# Tuning a nanobody against a BrnT family toxin

An arginine sits on a loop of our target, a BrnT family toxin from Pseudomonadota, its long side chain ending in a positive charge. Our binder is a nanobody of 119 residues. Every structure and outcome here is computed rather than measured, with effects on binding inferred from modelled complexes.

The target sequence is MDIEYDPAKDLANLAKHGLSLARAAELDVRAYIADDRFSEPRFRLYGYIDGEACCVAGTMRGETIRVISLRRAHAKEMRRYV

The starting nanobody is EVQLLESGGGLVQPGGSLRLSCAASGRISRALALAWFRQAPGKERELVSEITMNGDIRYADSVKGRFTISRDNSKNTLYLQMNSLKPEDTAVYYCNALYLRGLRFLNYWGQGTLVTVSS

In silico complex, binder last:
């Protein structure tokens, strides 16, 4: 799968969250959050990676997602959005 | 490949009502978002309403309170109930479905259904 991310952001994400941005491709998506998908370039995806609740933040680059961050999602976020 | 087919458009007088349907060939429960767009002659296509996979709904300000988006996952159909129609609502209405395959967004569009609001 095509995954786009900044290597520097990947290192920062690994240090902060213990997750490489490359793992965003494994997300089983359950929620999609954006203010306006045609004018807002940034969005969030909530779902599961290996049974763990996760949140991917990204921007659009053409039809491909540029991944900004990947973190575990809090239970209240999953209750609210999923 | 998902195919979308709109129906329910027609000619209606101001103040009238129409219900648009969009039948999908793929599971709409798997779509990230489903939406209705419209394009009036000489204007850009604009969002009318959107419902996300997690149930969040939004409306354009110009239709809020008059239009209602809904979906029926068992019938694989998206709906738009349009009440209190105005001449400004005249447009071709398009169904849109946004899917995610891997990390690639896939937008599918129907061919549109014409709504004309005129005396």
């Amino acid at each position: 799968m095509d995954i786009e991310y900044d290597p520097a952001k990947d290192l920062a994400n690994l240090a902060k969250h213990g997750l490489s941005l490359a793992r965003a491709a494994e997300l089983d998506v359950r929620a999609y959050i954006a203010d306006d998908r045609f004018s807002e370039p940034r969005f969030r995806l909530y779902g599961y990676i290996d049974g763990e609740a996760c949140c991917v933040a990204g921007t659009m680059r053409g039809e491909t997602i540029r991944v900004i961050s990947l973190r575990r999602a809090h239970a209240k976020e999953m209750r609210r959005y999923v | 490949e998902v195919q979308l087919l709109e129906s329910g458009g027609g000619l209606v007088q101001p103040g009238g009502s129409l219900r648009l349907s969009c039948a999908a060939s793929g599971r709409i429960s798997r779509a990230l978002a489903l939406a209705w767009f419209r394009q009036a002659p000489g204007k850009e296509r604009e969002l009318v309403s959107e419902i996300t996979m997690n149930g969040d709904i939004r409306y354009a300000d110009s239709v809020k309170g008059r239009f209602t988006i809904s979906r029926d996952n068992s019938k694989n159909t998206l709906y738009l109930q349009m009440n209190s129609l105005k001449p400004e609502d005249t447009a071709v209405y398009y169904c849109n479905a946004l899917y995610l395959r891997g990390l690639r967004f896939l937008n599918y569009w129907g061919q549109g259904t014409l709504v004309t609001v005129s005396s």

Numbering runs sequentially along each chain, with no antibody scheme. Initially, the binder's E50, N96 and L98 meet that arginine, target R37. Binder L32, A33 and L98 lie against target Y32, CDR2 follows the target strand from V29 to Y32, and CDR3 reaches a hydrophobic patch around target I65. Each trial makes substitutions in the incumbent, the best binder so far.

## Trial 1

Could L32Q+L98V cost the binder some of its grip? Yes, the predicted grip loosens drastically. These leucines, in CDR1 and CDR3, both rest against target Y32, and the variant finds no reliable binding position. Making one polar and shortening the other may uncover that ring, though we cannot divide the blame.

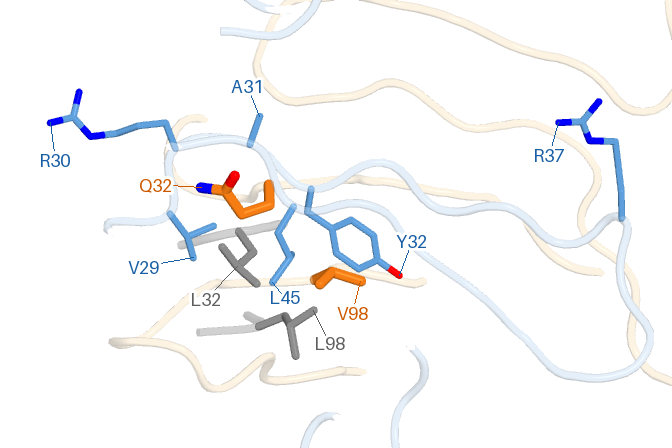
L32Q+L98V near target Y32, R37 and L45, with old side chains gray, new ones orange and target residues blue. These views use one predicted model apiece and draw its polar contacts as dashes; only those that persist from model to model count as bonds in the text.

## Trial 2

Is G102N+F105M beneficial, detrimental or neutral? Beneficial, by prediction, and it becomes the incumbent. In CDR3, M105 keeps phenylalanine's contacts with target F43, M60 and I65 and its backbone hydrogen bond to E63, while also reaching Y32. N102 only brushes target M1. Binder N107 gains a hydrogen bond to target R37, and binder W109 meets target F38. Flexible methionine may settle in better, but neither substitution is tested alone.

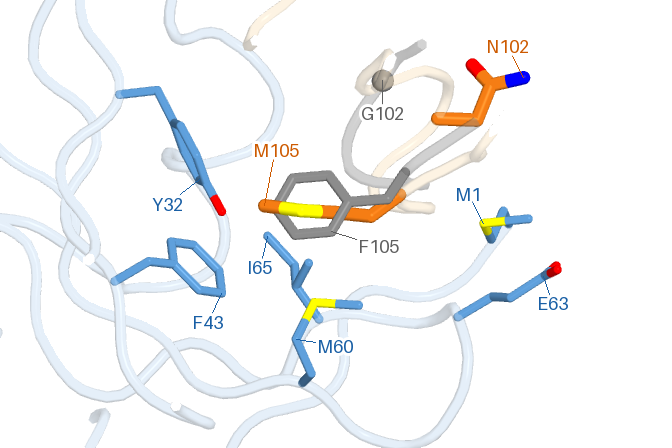
G102N+F105M with target M1, Y32, F43, M60, E63 and I65.

## Trial 3

What affinity change should we expect from N54F? A large predicted decrease. This CDR2 asparagine touches target A31 and hydrogen-bonds to the backbone of target Y32. Phenylalanine's bulky ring cannot form that bond, which may be why no dependable complex emerges.

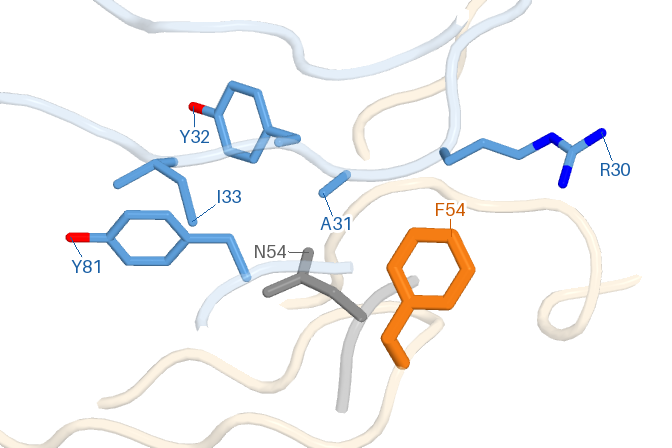
N54F beside target A31, Y32 and Y81.

## Trial 4

Is L103W expected to increase affinity? Yes, an increase is expected, and we carry it forward. Leucine at this CDR3 position touches target I3, A25 and I65. Tryptophan adds A24, although the backbone hydrogen bond to I65 disappears, and binder L106 now meets target E63. The broad ring probably covers this hydrophobic patch more fully.

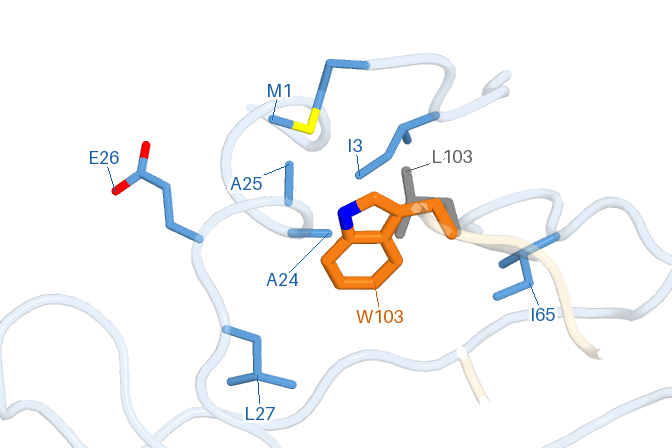
L103W among target I3, A24, A25 and I65.

## Trial 5

Does L98I+N107S undermine what the incumbent does well? Yes, predicted binding weakens. I98 gives up leucine's packing against target Y32 and R37, while S107 drops the hydrogen bond to R37. Altered branching and a shorter reach plausibly pull both CDR3 positions away, and a new contact between binder W103 and target V56 does not compensate.

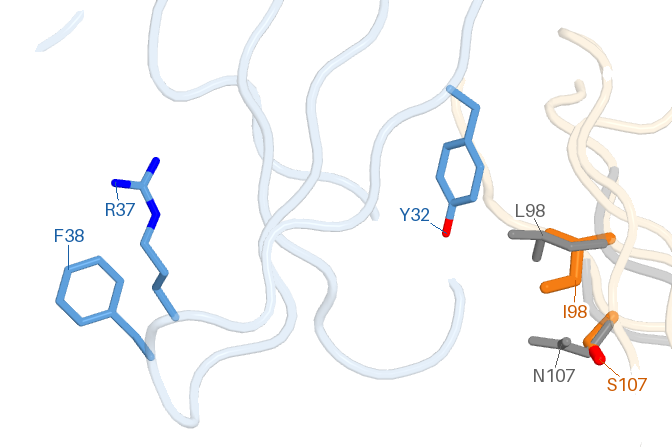
L98I+N107S near target Y32, R37 and F38.

## Trial 6

Could N54Q+R101I loosen the grip? No, the modelled grip tightens, giving a new incumbent. Q54 preserves asparagine's contact with target A31 and its bond to the Y32 backbone. Position 101, in CDR3, makes no lasting contact before or after. The contacts leave this gain unexplained.

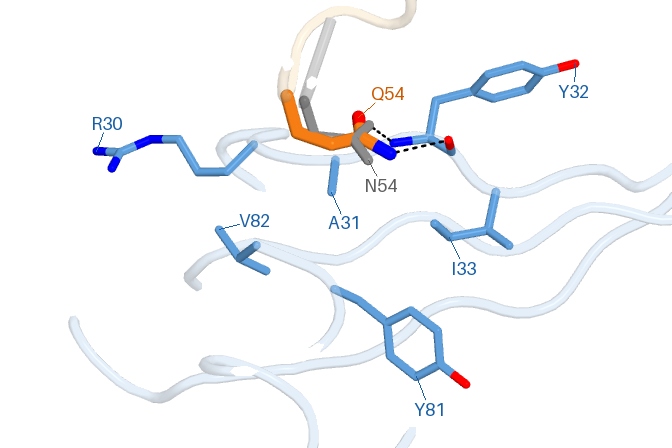
N54Q beside target A31, Y32 and Y81.

## Trial 7

Would you call N96Y beneficial, detrimental or neutral? Detrimental, in the prediction. Asparagine at the base of CDR3 hydrogen-bonds to target R37, whereas tyrosine makes no stable contact. A small amide seems better placed to accept arginine's hydrogen bond.

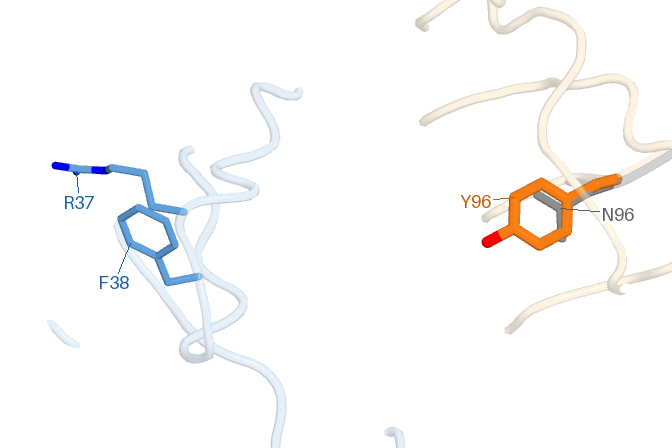
N96Y near target R37 and F38.

## Trial 8

What is the expected affinity change for N96L+L106H? A decrease. Leucine cannot replace asparagine's hydrogen bond to target R37, and H106 abandons the packing against target E63. Binder M105 loses target Y32, while binder L100 gains target I65. The loss at 96 echoes the previous trial, though either substitution could contribute.

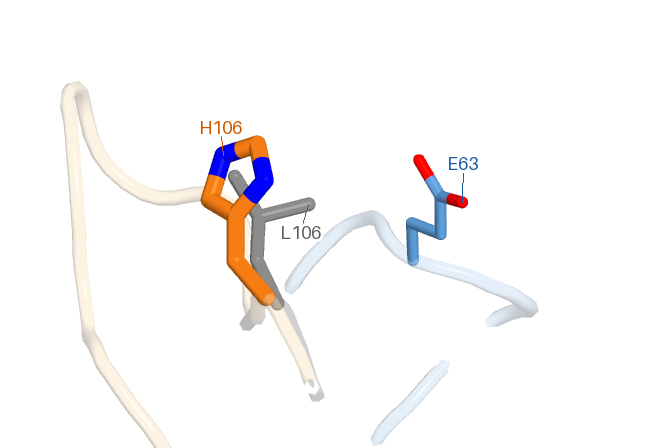
L106H beside target E63.

## Trial 9

Should L32I raise affinity? No; a decrease is expected. In the incumbent, binder L32 touches both Y32 and L45 of the target, but isoleucine keeps only Y32. The two side chains are isomers, so shape appears to matter here as well as hydrophobicity.

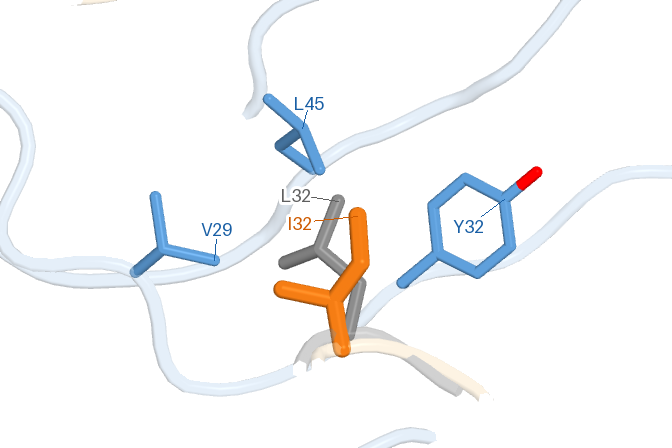
L32I with target V29, Y32 and L45.

## Trial 10

Does L106Y undercut the incumbent? No, it keeps pace in the prediction, and L106 stays. Tyrosine lies against target E63 as leucine does, suggesting room for either. Binder M105 again loses target Y32, so that contact alone seems dispensable.

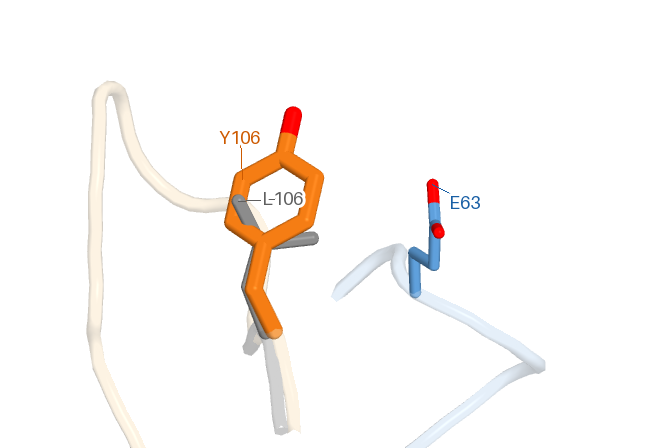
L106Y beside target E63.

## Trial 11

Could M53Y+Q54N cost some grip? Yes, the predicted grip loosens sharply. In CDR2, methionine spans target V29, R30 and A31, while tyrosine retains only R30. N54 bonds to the backbone of target Y81 instead of Y32, and binder L32 loses target L45. Because asparagine bonded to Y32 in earlier designs, the rigid tyrosine may be displacing the loop, though it is never tested alone.

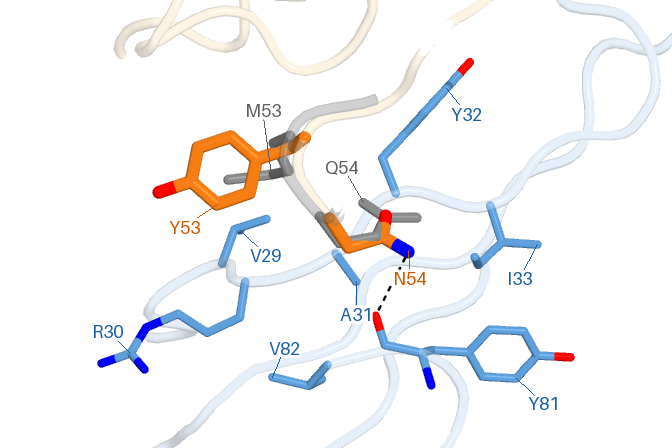
M53Y+Q54N with target V29, R30, A31, Y32 and Y81.

## Trial 12

Is E50I+L100F beneficial, detrimental or neutral? Strongly detrimental, as modelled. Isoleucine removes CDR2's salt bridge to target R37. In CDR3, F100 presses on target V29, L45 and I65, which leucine only grazes, but binder L32 and W103 both lose L45. The ring may crowd its neighbors, and the lost charge may also matter.

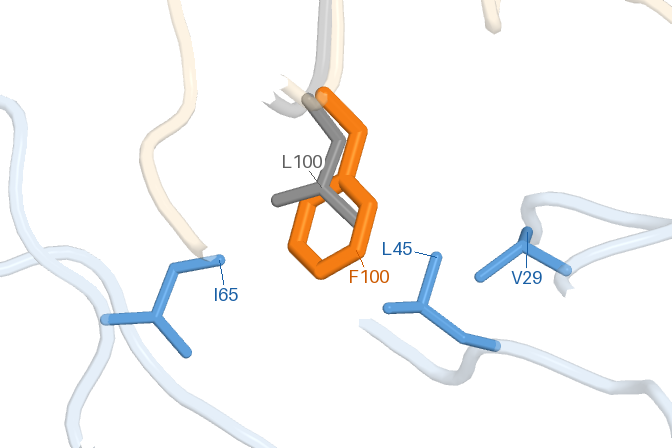
L100F among target V29, L45 and I65.

## Trial 13

What affinity change do we expect from E50N+N96H? A decrease. The salt bridge from position 50 and the hydrogen bond from 96 both vanish, and neither replacement holds a contact. Target R37 is probably left short of polar partners.

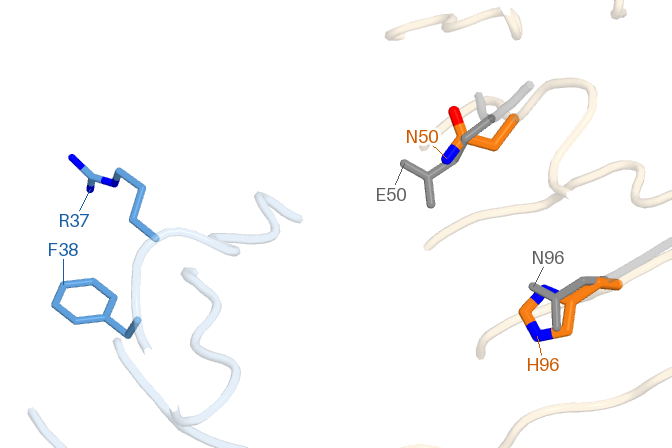
E50N+N96H near target R37 and F38.

## Trial 14

Is L98K+W103N expected to increase affinity? No; a large decrease is expected. K98 merely skims target Y32 and leaves R37, whose positive charge may repel it. N103 trades tryptophan's broad packing for glancing touches on target M1, D2 and A25, and binder L32 loses target L45. Both substitutions put polar groups where hydrophobic ones packed.

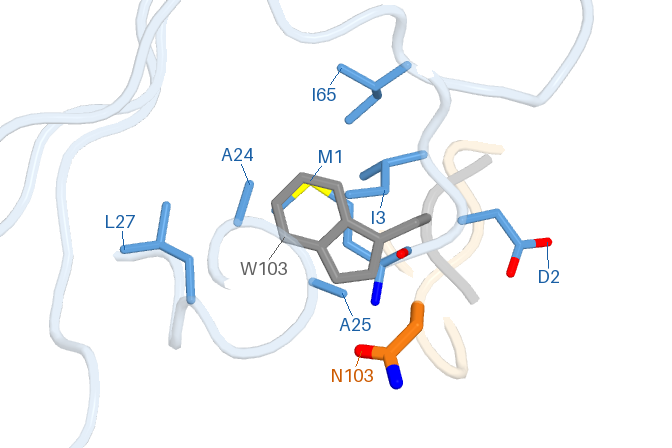
W103N with target M1, D2, I3, A24, A25 and I65.

## Trial 15

Does E50D undermine the incumbent? No, predicted binding keeps pace, and E50 stays. The shorter aspartate scarcely reaches target R37, while binder A33 now packs against that arginine. The salt bridge itself thus appears expendable, perhaps because a negative charge remains nearby or the new packing compensates.

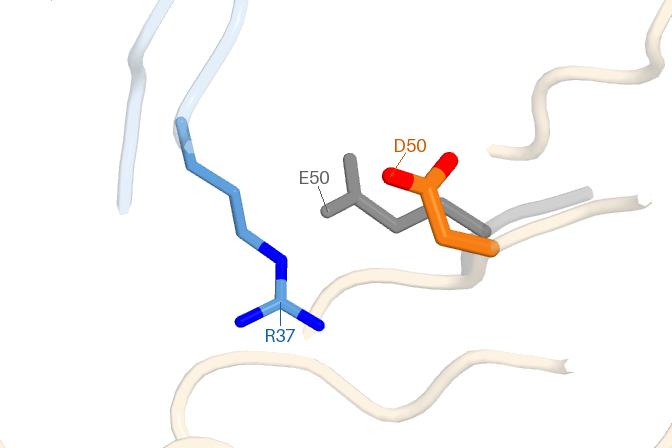
E50D beside target R37.

## Trial 16

Could L32W+M105N weaken the grip? Yes, the predicted grip loosens severely, with no trustworthy placement on the target. Tryptophan may be too large for leucine's place by target Y32 and L45, and asparagine too polar for methionine's among target F43, M60 and I65. Either could be responsible.

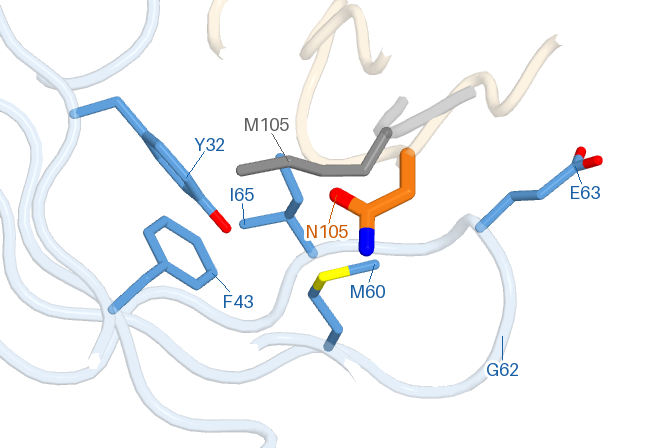
M105N laid onto the earlier design's pose, with target Y32, F43, M60, E63 and I65.

## Trial 17

Which word fits R58N: beneficial, detrimental or neutral? Neutral, by prediction, so R58 remains. This CDR2 arginine hydrogen-bonds to the backbone of target A34 and D35, and asparagine makes no persistent contact. Those bonds apparently add little, perhaps because water can replace them.

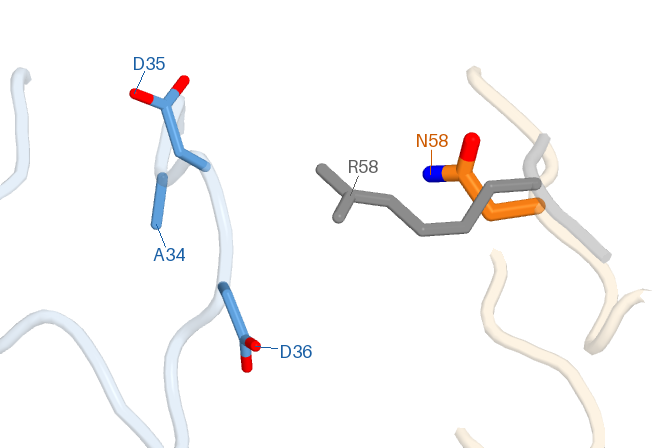
R58N near target A34, D35 and D36.

## Trial 18

What is the expected affinity change for L32P+L100F? A large decrease. P32 keeps target Y32 but loses L45, and proline may also constrain CDR1. F100 packs against target V29 and I65, and binder A33 gains target R37, without rescuing the variant. Both trials containing F100 fare badly, but neither isolates it.

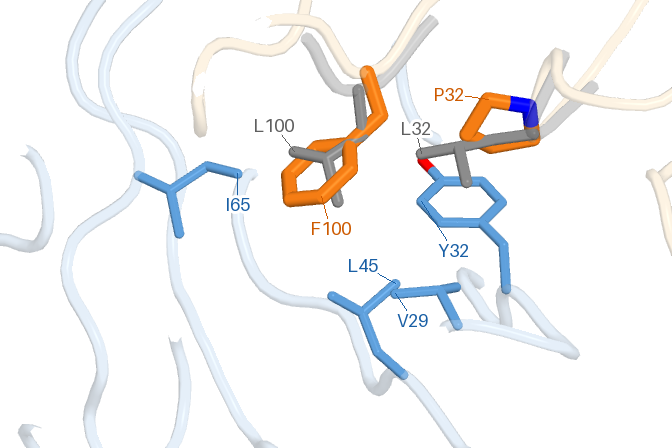
L32P+L100F with target V29, Y32, L45 and I65.

## Trial 19

Should L32R increase affinity? No; a steep decrease is expected, and no credible complex is found. Arginine puts a long, charged side chain where leucine meets target Y32 and L45, presumably a poor match for that hydrophobic space.

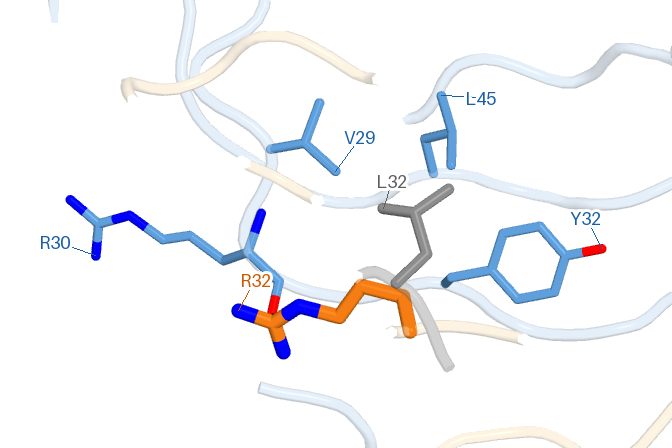
L32R with target V29, R30, Y32 and L45.

## What does this target want?

The best design is the incumbent from trial 6, carrying N54Q+R101I+G102N+L103W+F105M. It is predicted to bind far better than the start, with a confidently modelled interface.

Its sequence is EVQLLESGGGLVQPGGSLRLSCAASGRISRALALAWFRQAPGKERELVSEITMQGDIRYADSVKGRFTISRDNSKNTLYLQMNSLKPEDTAVYYCNALYLINWRMLNYWGQGTLVTVSS

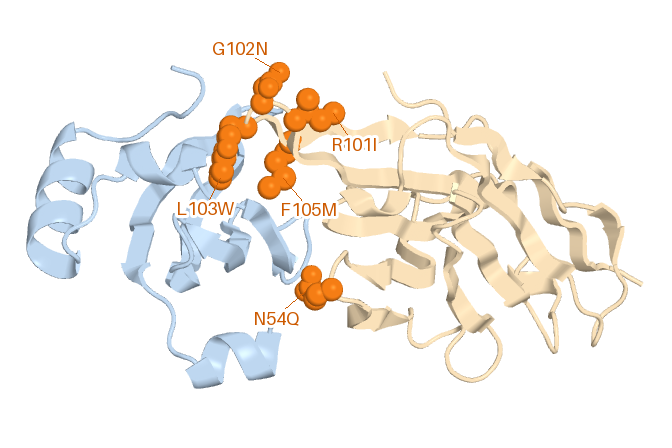
The final complex, target pale blue and binder pale orange, with side chains that differ from the start as orange spheres.

The predictions favor well-fitted hydrophobic side chains: binder L32 against target Y32 and L45, and binder W103 across target I3, A24, A25, L45 and I65. With less certainty, because they change only in pairs, they favor binder M105 among target F43, M60 and I65, binder L98 against target Y32 and R37, and binder M53 along target V29 to A31.

For polar contacts, they favor an amide at binder position 54 facing the backbone of target Y32, and asparagine at 96 facing target R37, probably helped by binder N107 and an acidic residue at 50. Binder positions 58 and 106 allow some latitude.

The models argue against replacing binder L32, even with isoleucine, and against aromatic rings at 54 or 96. They also counsel caution with polar residues at 103 and 105, and with phenylalanine at 100, where extra contacts accompany poorer predicted binding.